# A helical minibinder against the helix and loop surface of lumazine synthase

A binder that covers exposed leucines on a protein surface must also accommodate the polar groups around them, which pay a price for any water they lose. This site on 6,7-dimethyl-8-ribityllumazine synthase from Cytophagia posed that problem, with helical leucines lying among serines, asparagines and charged residues beside a glycine-rich loop.

Target sequence: MSRDFTINSHINKNNISDYKIGILKSEWNSNITDLLLNSAKSHLLEEGVKKNNIDIKVVPGSMELVTASNILYENDKNIDGIIALGCIIKGDTDHDKYISNAVSNGLLNVSIKFNKPVIFGVLTTNSLSQALDRCGGKKGNKGEEAAYSLLRMLALKANL

Starting sequence of the 64-residue binder: NESRRRLVEALKKFAEFLEENPGKKSEEEIRAEMEKVGKAIVDEETLEQFFAIAERFMEEAAKQ

Every structure and every effect on binding described here was computed, and none was measured. In the starting model, the binder's first helix ran along target L128, S129, L132 and D133 toward the C135–G137 loop, while its third helix lay near target N31. Each mutant was built on the running best and compared with it.

## The third helix and its neighbors

Binder M58, in the third helix, had no steady contact with the target. The substitution M58->A left predicted affinity about the same. Alanine made no contact either, and the starting design remained the running best.

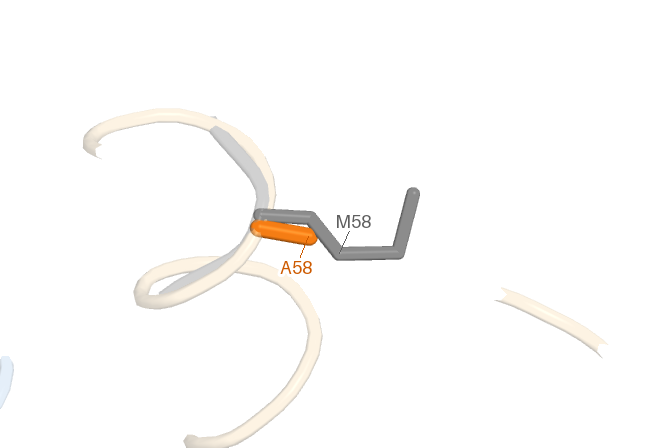
Binder M58->A, with the old side chain in gray and the new in orange; target residues, blue in these close-ups, were too distant to be drawn. These views use one predicted model apiece and draw its polar contacts as dashes; a bond that most other predictions lack is treated as absent in the text.

The mutant E19->D/R56->Y/F57->Y altered a first-helix glutamate that grazed target S127, L128 and S129, along with two third-helix residues. Binder R56 had hydrogen-bonded to target S30, rested on N31 and formed a salt bridge with D34, while binder F57 lay against target N31, L128 and L132. Predicted affinity fell steeply, and the mutant was dropped. The model found no reliable placement for it, and no one substitution could be blamed.

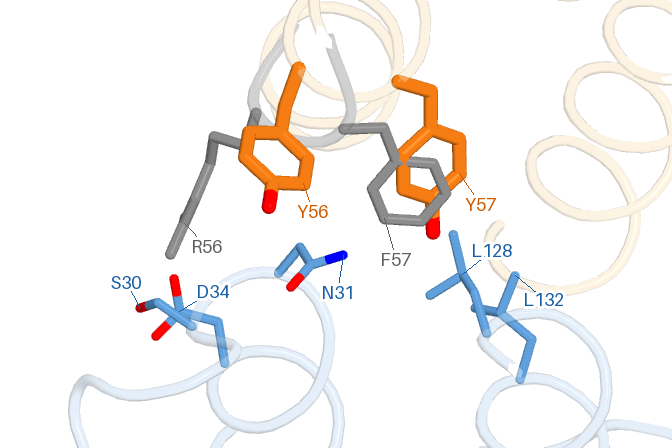
Binder R56->Y and F57->Y beside target S30, N31, D34, L128 and L132.

Next, R56->D alone reversed the charge of the side chain that had engaged target S30, N31 and D34. Predicted affinity was essentially unchanged, so the running best stood. The aspartate packed and hydrogen-bonded against target N31. Meanwhile, binder A15 settled against target S129, and binder E19 replaced E16 as that serine's hydrogen-bond partner. The salt bridge to D34 was apparently replaceable.

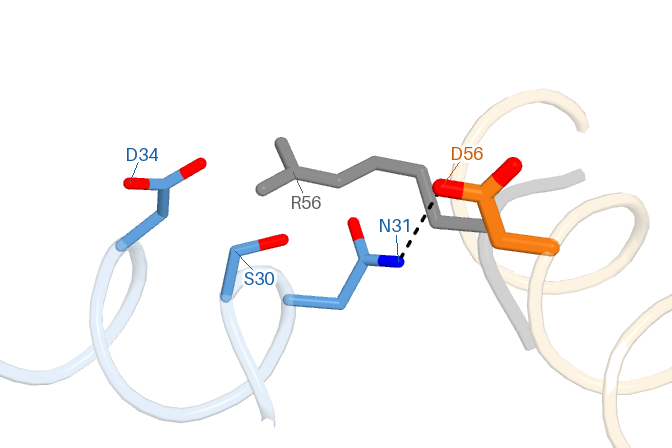
Binder R56->D beside target S30, N31 and D34.

## The surface around target L128 and L132

In R5->V/L11->F/F57->I, binder R5 had brushed target G136, G137 and K138, binder L11 had rested on target L132, and F57 had spanned target N31 and both leucines. The combination was predicted to diminish binding severely and was not kept. No dependable pose emerged. A phenylalanine at binder position 11 might have crowded target L132, although this mutant could not establish that.

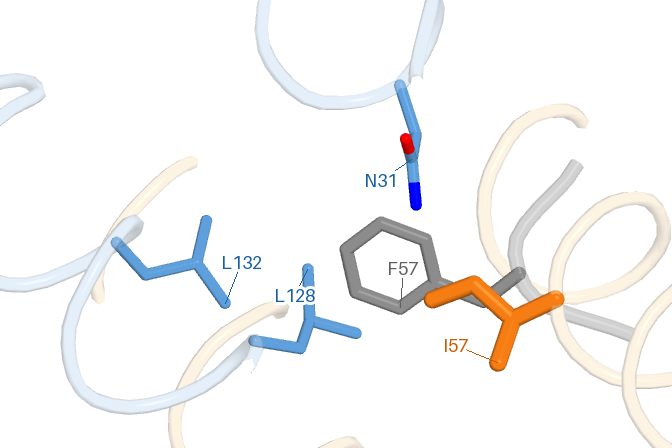
Binder F57->I, one of this mutant's substitutions, beside target N31, L128 and L132.

The mutant R5->L/V8->R/F57->L again replaced binder R5 and F57, together with V8, which had nestled against target L132, G136 and G137. It was computed to be highly unfavorable and was set aside. Its placement was uncertain. A long, charged arginine could plausibly have fitted poorly where valine had approached the glycine loop, but the other substitutions may also have contributed.

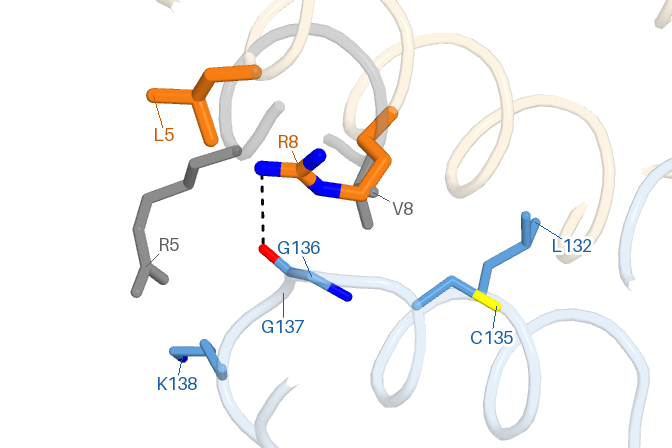
Binder V8->R and R5->L beside target L132, C135, G136, G137 and K138.

With F57->K, only the aromatic ring against target N31, L128 and L132 was replaced. Predicted affinity was far lower, leaving the running best in place. The binder no longer docked convincingly, probably because leucines offered nothing to compensate a charged amine for lost water.

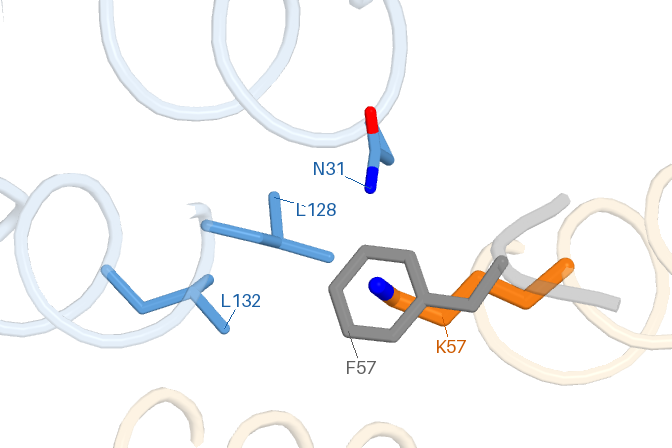
Binder F57->K beside target N31, L128 and L132.

The same ring, with the same contacts, was exchanged for a branched aliphatic group in F57->I. Predicted affinity rose, and this mutant became the running best. Isoleucine kept target N31 and L128 but no longer reached L132. Binder A15 and E19 engaged target S129 as E16 lost its hydrogen bond, although that shift had brought no gain with R56->D. The compact side chain may simply have seated better. The result also suggested that the earlier loss with R5->V/L11->F/F57->I involved at least one of the first-helix substitutions.

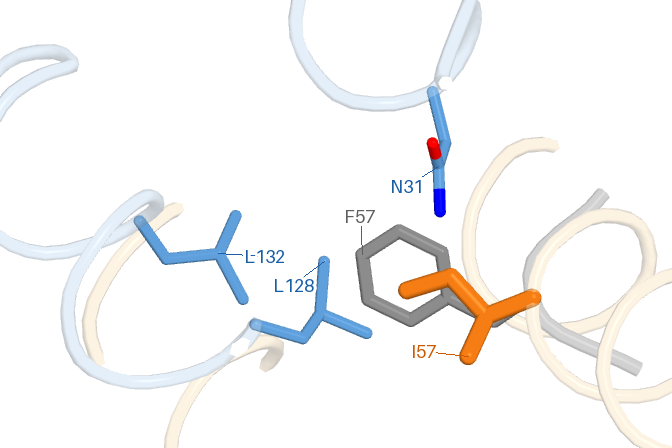
Binder F57->I beside target N31, L128 and L132.

## Third-helix positions away from the target

Binder F51 had no persistent partner on the target. The substitution F51->L had no clear effect on predicted affinity and was not retained. Leucine likewise stayed clear of the interface.

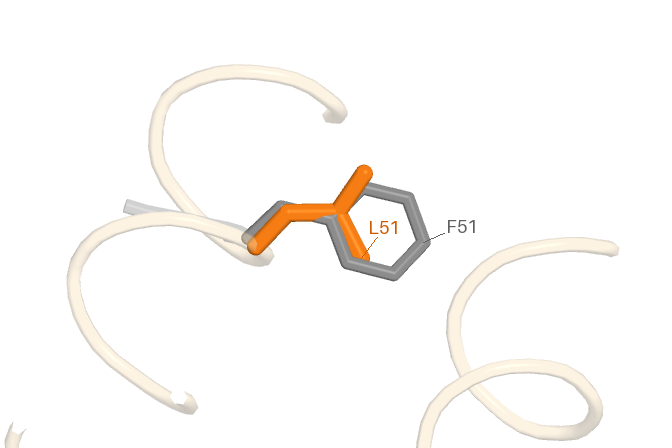
Binder F51->L, with no target residue near enough to be drawn.

E44->P replaced another binder residue without steady target contact, near the start of the third helix. Predicted affinity held level, and the running best was unchanged. Proline also made no contact, and it is often tolerated in a helix's first turn, where its missing amide hydrogen matters little.

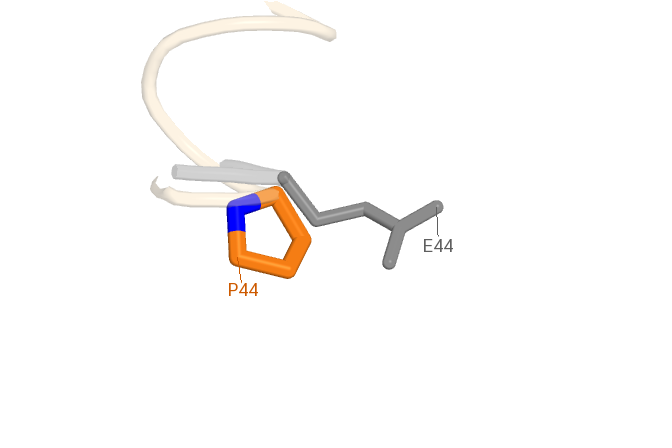
Binder E44->P, with no target residue near enough to be drawn.

## The polar rim and the residues beside it

The mutant R4->A/K12->A/R56->N removed three positive charges. In the running best, binder R4 had hydrogen-bonded to target N38 and S39 and to the backbone of L35 and C135. Binder K12 had lain on target S129 and D133, forming a salt bridge with the latter, and R56 had retained its contacts with target S30, N31 and D34.

The set was expected to enhance affinity and became the running best. Binder A4 had no steady contact, A12 only skimmed target S129, L132 and D133, and N56 grazed target N31. Packing of binder V8 on target G137 and of binder E16 on target S129 also disappeared. These losses did not explain the gain, though long charged side chains may have cost more to immobilize and desolvate than their bonds repaid.

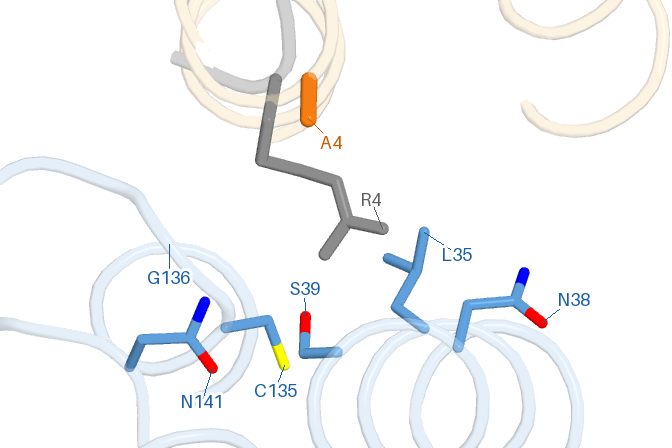
Binder R4->A beside target L35, N38, S39, C135, G136 and N141.

R5->M/L11->H/E16->D changed the binder leucine resting on target L132, along with residues that lightly touched target G136 (binder R5) and S129 (binder E16). It was predicted to diminish binding greatly and was discarded. No trustworthy pose was obtained. A polar imidazole against target L132 was a plausible cause, but its effect was not isolated.

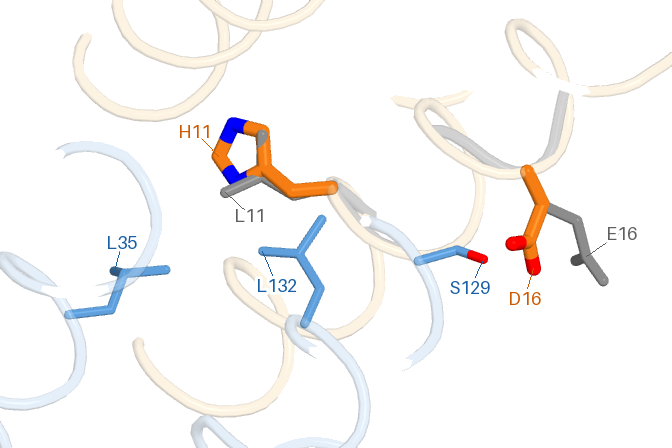
Binder L11->H and E16->D, laid onto the earlier design's pose, beside target L35, S129 and L132.

A12->K restored lysine where the binder's alanine had skimmed target S129, L132 and D133. Predicted affinity fell sharply, so alanine stayed. Lysine packed on target S129 and D133 and regained the salt bridge, but it also approached the like charge of target K138. The ion pair evidently did not repay the cost of placing lysine there.

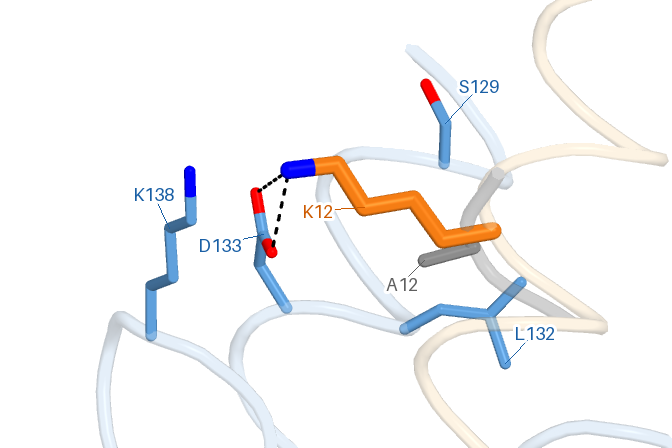
Binder A12->K beside target S129, L132, D133 and K138.

In N1->S/V42->K/I57->M, binder loop residues N1 and V42 had lacked steady target contacts, whereas I57 had rested on target L128. The mutant was computed to be unfavorable and was not carried forward. Methionine still packed on L128, and the new loop residues remained out of contact. Its greater flexibility may have mattered, but the contacts did not identify a cause.

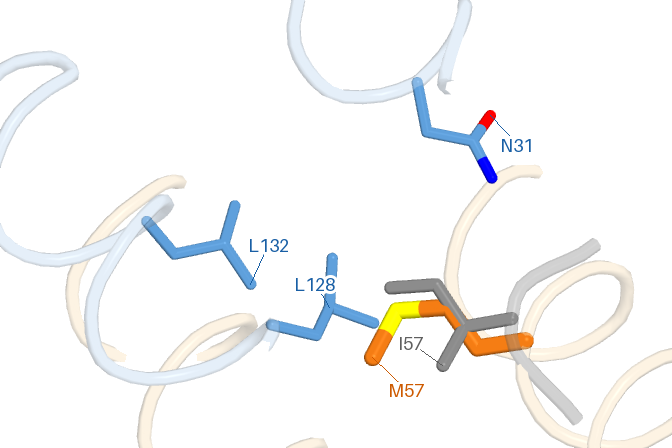
Binder I57->M beside target N31, L128 and L132.

A4->H placed an imidazole at a first-helix position where alanine had made no lasting contact. The substitution was predicted to boost binding, giving a new running best. Histidine hydrogen-bonded to target S39 and the backbone of C135, as the original arginine had. It probably recovered those bonds with less flexibility and little charge.

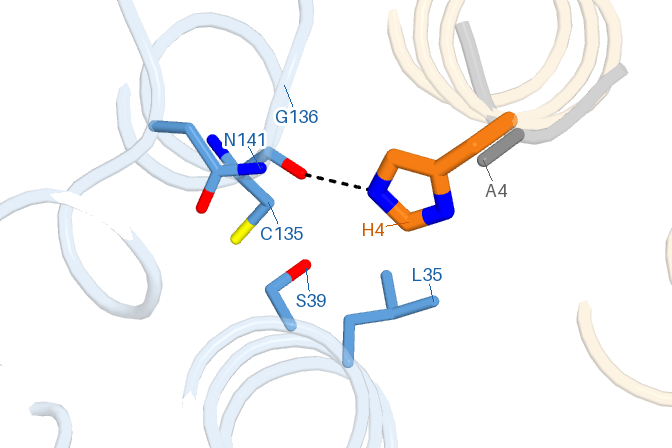
Binder A4->H beside target L35, S39, C135, G136 and N141.

With histidine in place, A12->K again replaced the binder alanine lying loosely against target S129, L132 and D133. Predicted affinity was lower, and alanine was retained. The lysine's packing and salt bridge to target D133 returned, and binder I57 gained contact with target N31. No close approach to target K138 appeared this time, so repulsion alone could not account for both lysine results. The cost of ordering and desolvating the side chain fitted both.

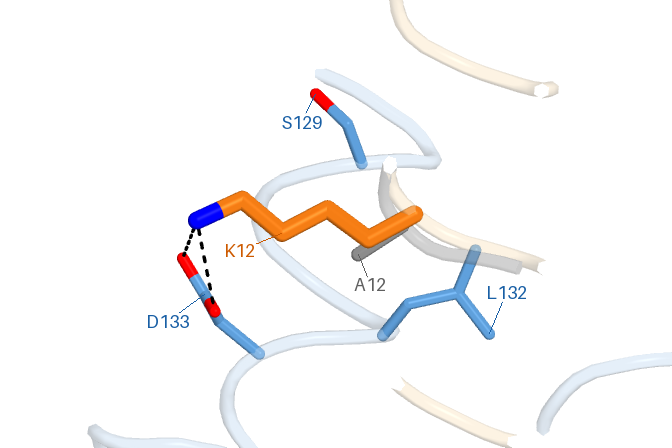
Binder A12->K beside target S129, L132 and D133.

Binder I53, in the third helix, had packed against target N31. The substitution I53->S was expected to reduce affinity and was not adopted. Serine scarcely reached N31, suggesting that side-chain bulk was useful even against this polar residue.

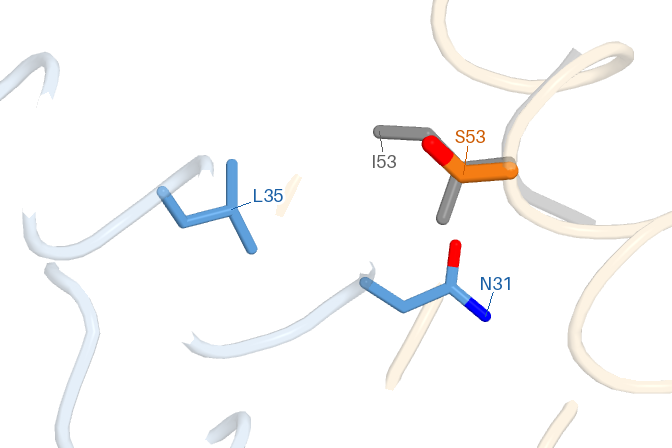
Binder I53->S beside target N31 and L35.

## What the site asked of a binder

The best design overall carried R4->H/K12->A/R56->N/F57->I. Its predicted affinity was far higher than that of the starting design, and its interface was modelled with confidence.

Final sequence: NESHRRLVEALAKFAEFLEENPGKKSEEEIRAEMEKVGKAIVDEETLEQFFAIAENIMEEAAKQ

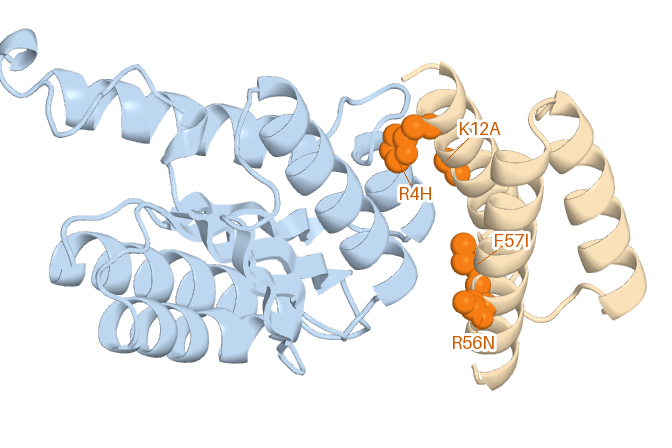
The whole final complex, with the target in pale blue, the binder in pale orange and side chains that differ from the start as orange spheres.

The predictions favored a compact nonpolar face. Binder V8 and L11 covered target L132, with V8 also meeting C135 and G136. Binder A15 lay on target L128 and S129, while the isoleucines at binder positions 57 and 53 packed on target L128 and N31, respectively. At the edges, binder H4 hydrogen-bonded to target S39 and the C135 backbone, and binder E19 to target S129 and the backbone of L128 and S129.

The predictions disfavored lysine at binder position 57, serine at 53, and lysine in place of alanine at 12, despite its salt bridge. Larger or more polar residues at binder positions 8 and 11 were suspect, though tested only in combinations. Binder position 56 did not need a positive charge, and positions 44, 51 and 58 were indifferent to the substitutions tried. Overall, the models favored close aliphatic packing bordered by well-placed hydrogen bonds over salt bridges to the target's aspartates.